Q: The target is a GNAT superfamily N-acetyltransferase from an unclassified Luteimonas: MPALEIVPLQWVIEDAGVLIGGLSAELYLGWLSIHVLWVDEAVRHRGFGTRLLRHAEDAARAQGAHAAFLDTFDWQALAFYRRHGYACFGTLDDFPPGHTRHFLRKSLVAVDAPP

The starting nanobody, numbered sequentially, is: EVQLAESGGGLVEPGGSLRLSCAASGRTSSIFYMGWGRQAPGKQRELVATINDEGKTYYVDSVKGRFTISRDNAKNTVYLQMNSLKPEDTAVYYCNAFRLAGPNRFRVSWGQGTQVTVSS

A: All structures and outcomes here are model predictions, not experimental results.

Q: Should Tyr33His + Asn104Pro make the binder bind worse than the starting sequence?

A: Yes, far worse, by prediction. In CDR1, Tyr33 lies against target Arg51 and His55, hydrogen-bonding to the latter. In CDR3, Asn104 hydrogen-bonds to the backbone of target Gln10 and Val12. The variant has no reliable pose. Proline lacks a backbone NH, which may matter, but either change could be responsible.

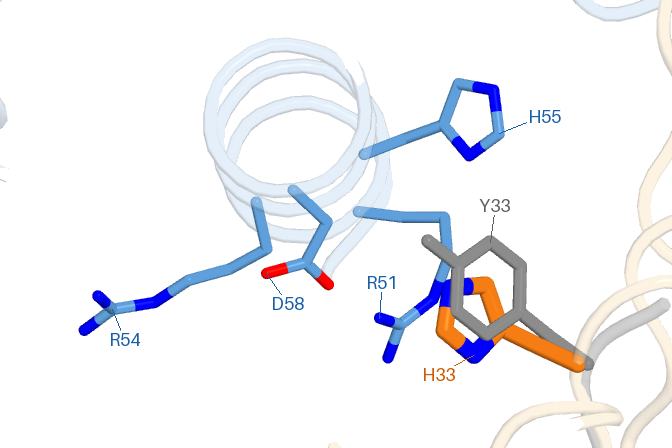
Tyr33His on the parent's pose near target Arg51 and His55, with the old side chain gray, the new one orange and target residues blue. In every panel, a dashed line is a polar contact in that particular model; the description keeps to bonds found in a majority of the models.

Q: Does predicted binding rise after Phe98Glu?

A: No, it falls sharply. Phe98 in CDR3 rests on target Ile13, Phe48 and Arg51, and the variant cannot be placed confidently. Burying a charge on this largely greasy patch probably costs more than pairing with Arg51 could repay.

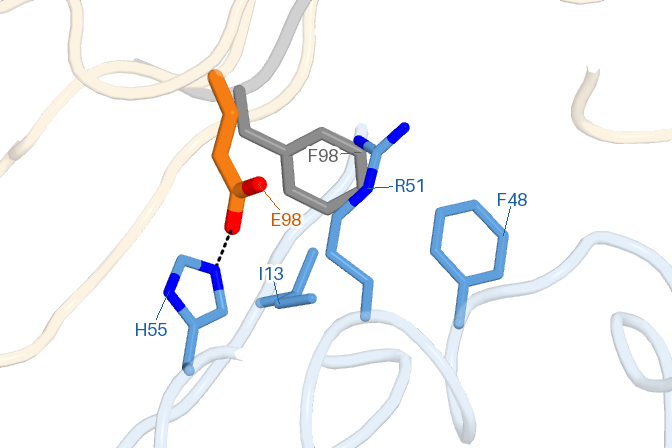
Phe98Glu with target Ile13, Phe48 and Arg51.

Q: How would you classify binding after Phe106Tyr + Arg107Leu?

A: Decreased, in the prediction. Phe106 in CDR3 contacts target Trp11, Ile13 and His55 while its backbone pairs with Val12 and Glu14. Binder Arg107 forms a salt bridge to Glu14. The new pose is uncertain, and either the added hydroxyl or the missing charge could be at fault.

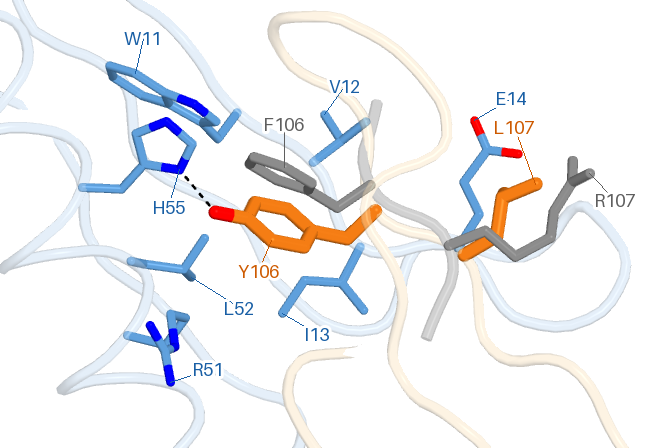
Phe106Tyr + Arg107Leu with target Trp11, Ile13, Glu14 and His55.

Q: Is Asn104Trp + Phe106Gln expected to increase affinity?

A: No, a large decrease is expected, with no dependable pose. Both residues pair with the target's strand. One becomes bulky and the other trades its ring for a polar amide, but their effects cannot be separated.

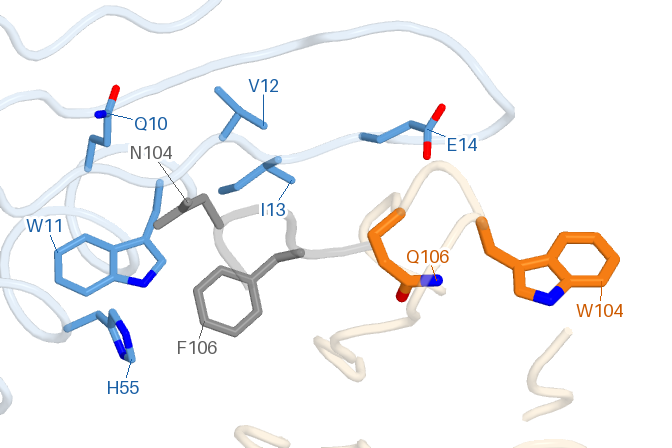
Asn104Trp + Phe106Gln on the parent's pose, with target Gln10 through Glu14.

Q: Where does Phe106Asn belong: stronger binder, weaker binder or no change?

A: Much weaker, as modelled, and no clear binding mode emerges. This change isolates position 106. A short polar side chain presumably cannot replace the ring against target Trp11 and Ile13.

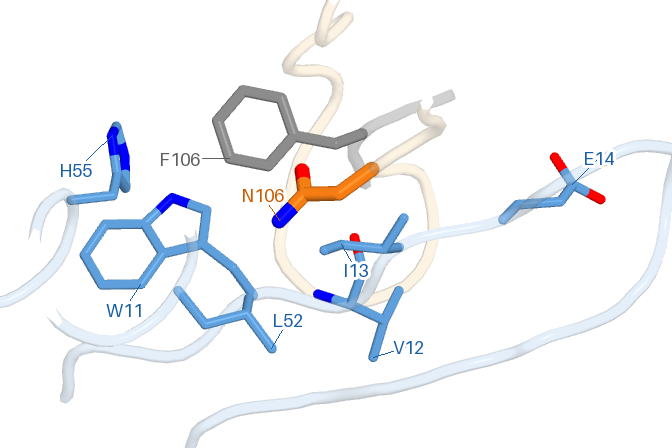
Phe106Asn on the parent's pose, with target Trp11, Ile13 and His55.

Q: Should Thr50Trp + Phe106Lys bind worse than the parent sequence?

A: Yes, the prediction is far worse. The binder's Thr50, in CDR2, touches target Arg51, and tryptophan may crowd it. Lysine brings charge to the ring's nonpolar site. Without a trustworthy pose, neither explanation is established.

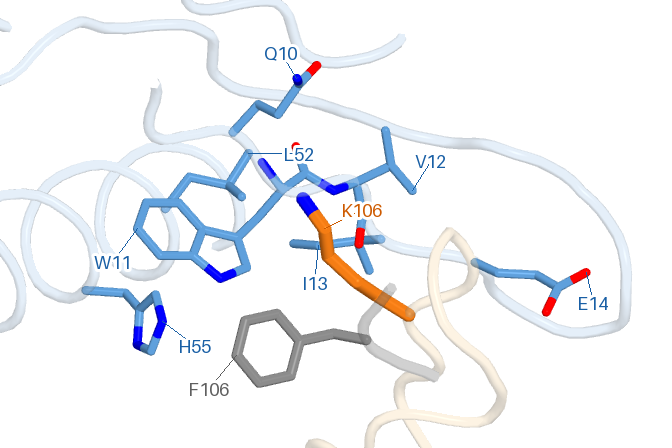
Phe106Lys on the parent's pose, with target Trp11, Ile13 and His55.

Q: Does computed binding rise with Phe32Ile?

A: No, it falls. Phe32 in CDR1 leans on target His55, and the variant's placement is unresolved. A flat ring may suit that contact better than a branched chain.

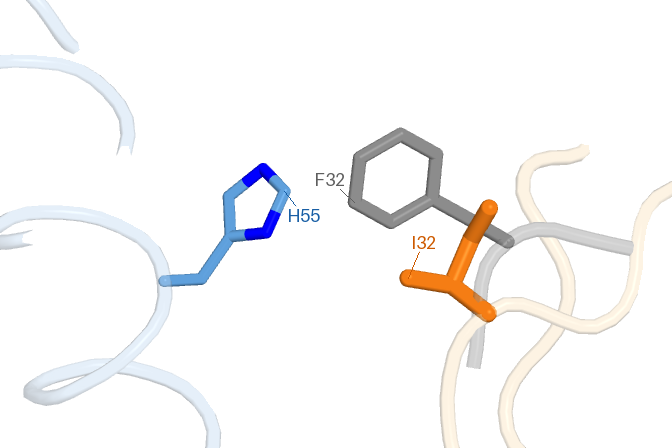
Phe32Ile beside target His55.

Q: Is binding increased, decreased or unchanged by Tyr58Trp + Pro103Met?

A: Greatly decreased, by prediction. Tyr58 in CDR2 lies on the target's helix at Thr50 and Arg54, while Pro103 in CDR3 only grazes target Trp11. No convincing pose results. Proline might matter for loop shape, though the larger ring could equally be the cause.

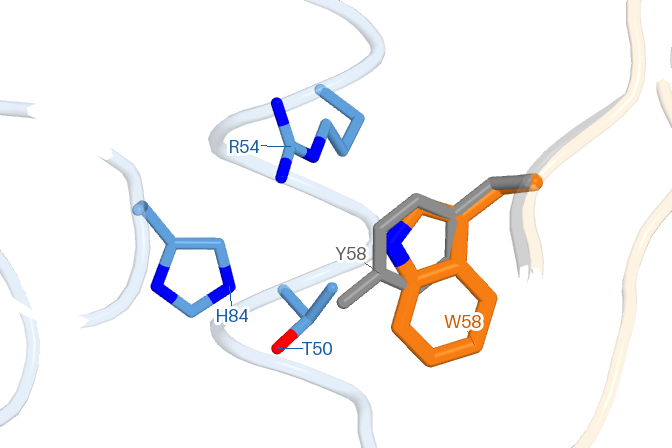
Tyr58Trp on the parent's pose, with target Thr50 and Arg54.

Q: Is higher affinity expected from Tyr58Arg + Arg105Leu?

A: No, little change is expected, so the parent sequence stays. The pose shifts: Arg58 leaves the helix, meeting target Arg46 and hydrogen-bonding to the His45 backbone. Leu105 in CDR3 only brushes target Trp11, Val12 and Glu14, whereas arginine rested on the last two. CDR1 exchanges target His55 for contacts with Arg51 and Phe48. Gains and losses seem to cancel.

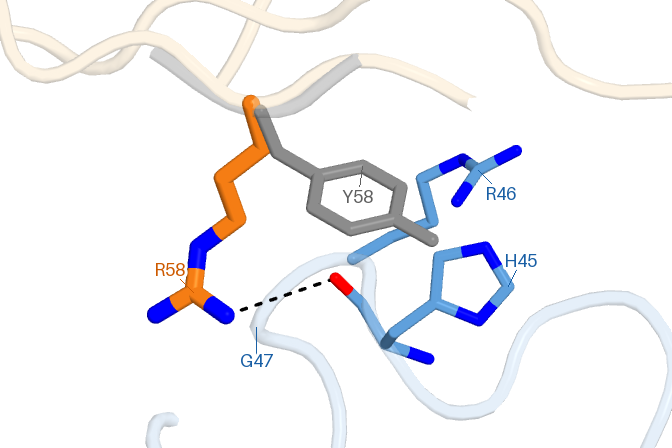
Tyr58Arg, with the old binder laid onto the new pose, near target His45 and Arg46.

Q: Which bin fits Pro103Leu + Phe106Trp: stronger, weaker or no change?

A: Much weaker, according to the prediction, with no settled pose. Tryptophan may be too large for Phe106's place by target Trp11 and Ile13, but the loop also loses its proline.

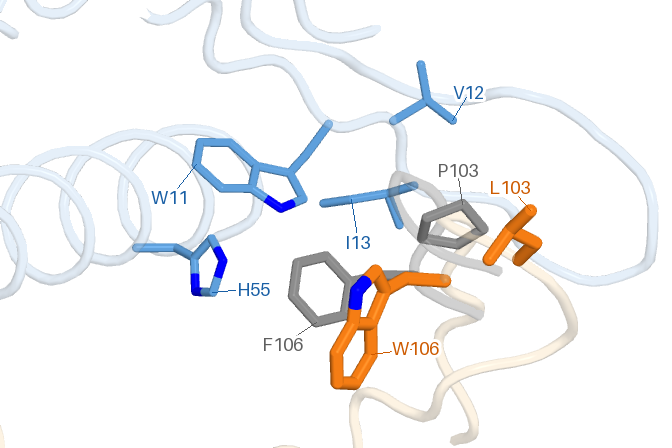
Pro103Leu + Phe106Trp on the parent's pose, with target Trp11, Ile13 and His55.

Q: Should Phe98Gly + Pro103Gly bind worse than the parent sequence?

A: Yes, far worse as computed, and the binder cannot be positioned reliably. Glycine leaves nothing to cover target Ile13 and Phe48, and the two changes together probably loosen CDR3.

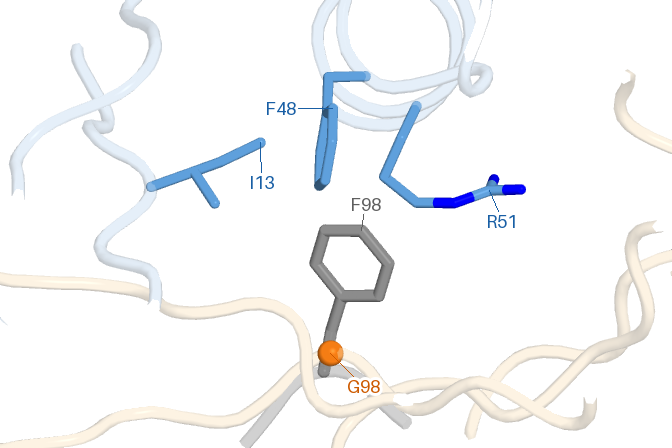
Phe98Gly on the parent's pose, with target Ile13, Phe48 and Arg51.

Q: Does modelled binding rise after Pro103Ser + Phe106Tyr?

A: No, it drops steeply, and the pose is doubtful. Tyrosine again adds a hydroxyl to the ring that meets target Trp11 and Ile13. Both designs containing it lose ground, but each carries another change.

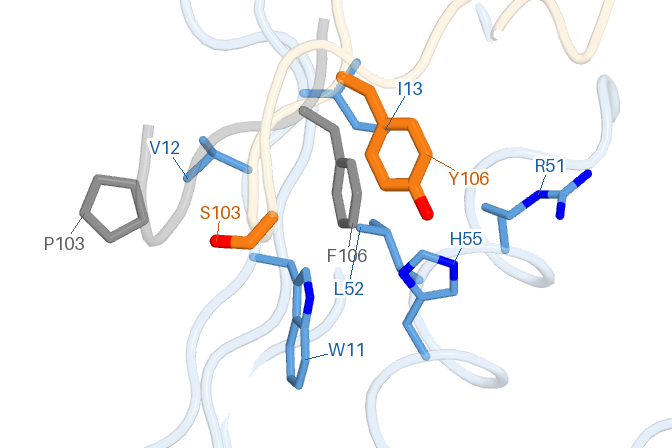
Pro103Ser + Phe106Tyr with target Trp11, Ile13 and His55.

Q: How does Tyr58Phe + Arg105Phe affect binding?

A: Predicted binding is essentially unchanged, and neither change is kept. The pose shifts, bringing Phe58 onto target Arg46, while Phe105 keeps arginine's contacts with Val12 and Glu14. CDR1 leaves target His55, with Phe32 reaching Arg51 and Tyr33 hydrogen-bonding to the Gly47 backbone. Position 105 apparently needs no charge.

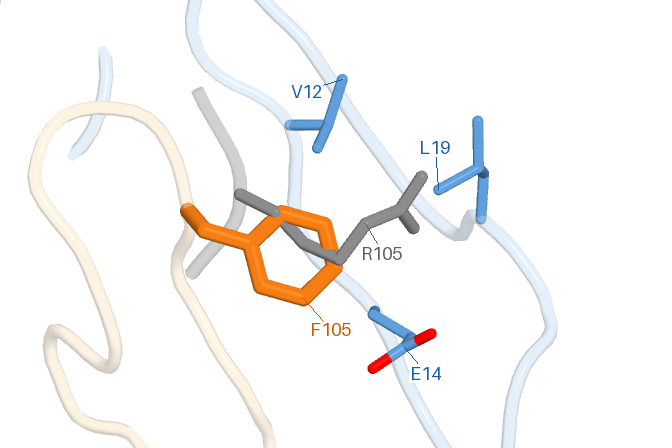
Arg105Phe with target Val12 and Glu14.

Q: Is Tyr58Arg + Arg105Val expected to increase affinity?

A: Yes, an increase is expected, and this becomes the parent sequence. In a shifted pose, Arg58 lies against target Arg46, and Val105 against Val12 and Glu14. Binder Phe32 moves from target His55 to Arg51, and Tyr33 hydrogen-bonds to the Gly47 backbone instead of His55. Only position 105 differs from Tyr58Arg + Arg105Leu, so valine outperforms leucine here. Its beta-branched shape may favor the extended backbone that pairs with the target's strand.

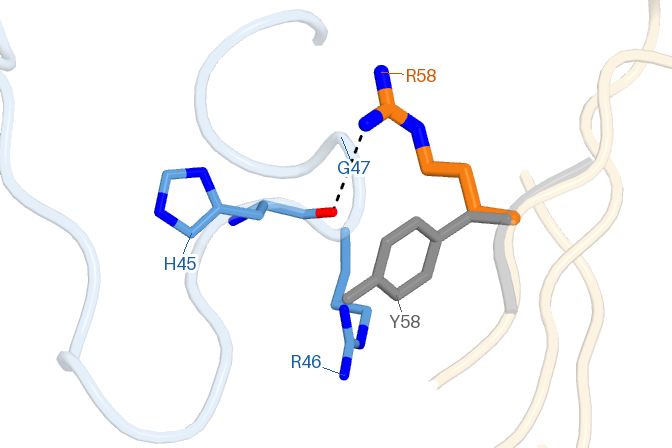
Tyr58Arg, with the old binder laid onto the new pose, near target Arg46 and Gly47.

Q: Is Arg58Tyr + Phe98Leu a stronger binder, a weaker one or no different?

A: Stronger, by prediction, and both changes carry forward. The restored Tyr58 covers target Gly47 as well as Arg46, and removes a positive charge beside that arginine. Leu98 gives up target Ile13 but keeps Phe48 and Arg51, staying nonpolar where glutamate fared badly. Binder Tyr33 gains packing and a backbone hydrogen bond at target Arg51, and binder Val60 reaches Arg46. Neither change can take sole credit.

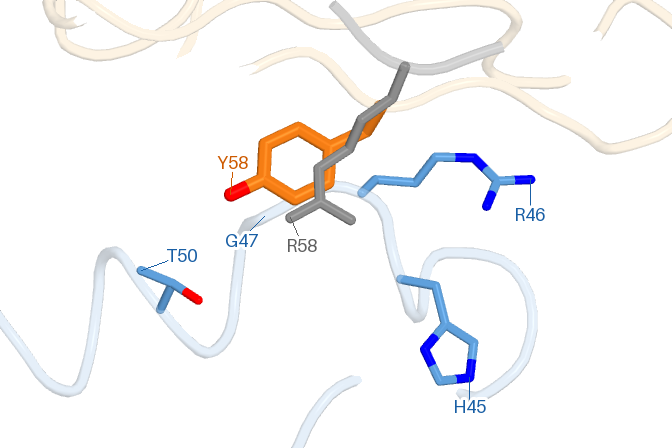
Arg58Tyr with target Arg46 and Gly47.

Q: Should Tyr33Ile bind worse than the parent sequence?

A: No, it is predicted to bind far better, and it is kept. Ile33 still sits on target Gly47 and Phe48, but loses tyrosine's contact with Arg51 and both hydrogen bonds to the target's backbone. Meanwhile, binder Asp53 forms a salt bridge with target Arg51, binder Thr50 hydrogen-bonds to the Arg46 backbone, and Tyr58 reaches His45, although Val60 loses Arg46. A compact nonpolar side chain may let CDR2 settle closer.

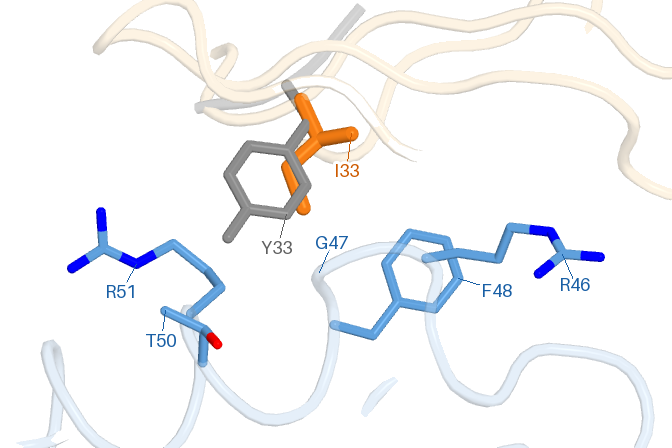
Tyr33Ile with target Gly47, Phe48 and Arg51.

Q: Which design is best overall?

A: This last one, with a confidently modelled interface and far better predicted binding than the start. Its net changes are Tyr33Ile + Phe98Leu + Arg105Val: EVQLAESGGGLVEPGGSLRLSCAASGRTSSIFIMGWGRQAPGKQRELVATINDEGKTYYVDSVKGRFTISRDNAKNTVYLQMNSLKPEDTAVYYCNALRLAGPNVFRVSWGQGTQVTVSS

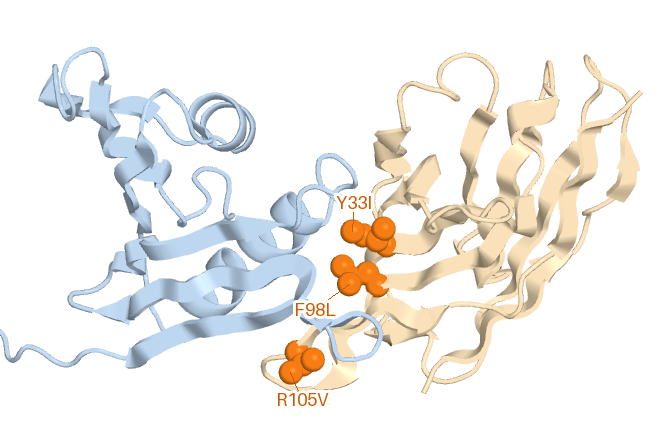
The final complex, target pale blue and binder pale orange, with side chains that differ from the start as orange spheres.

Q: What does this target want from a binder?

A: The predictions favor a CDR3 whose backbone, at positions 104, 106 and 108, pairs with the target's strand at Val12 and Glu14. Valine does best among the residues tried at 105. Phe106 appears central, contacting target Trp11, Ile13, Arg51, Leu52 and His55.

Around target Gly47 and Phe48, the predictions favor moderately sized nonpolar side chains, namely binder Ile33 and Leu98. Binder Phe32 lies on target Arg51, and binder Tyr58 and Leu47 cover Arg46. Complementary charges complete the modelled interface, with binder Asp53, Glu54 and Arg107 facing target Arg51, Arg54 and Glu14, respectively.

The predictions argue against glutamate at 98, isoleucine at 32 in the starting pose, and replacing Phe106. Every design that replaces Pro103 or Asn104 also fares badly, though always alongside another change.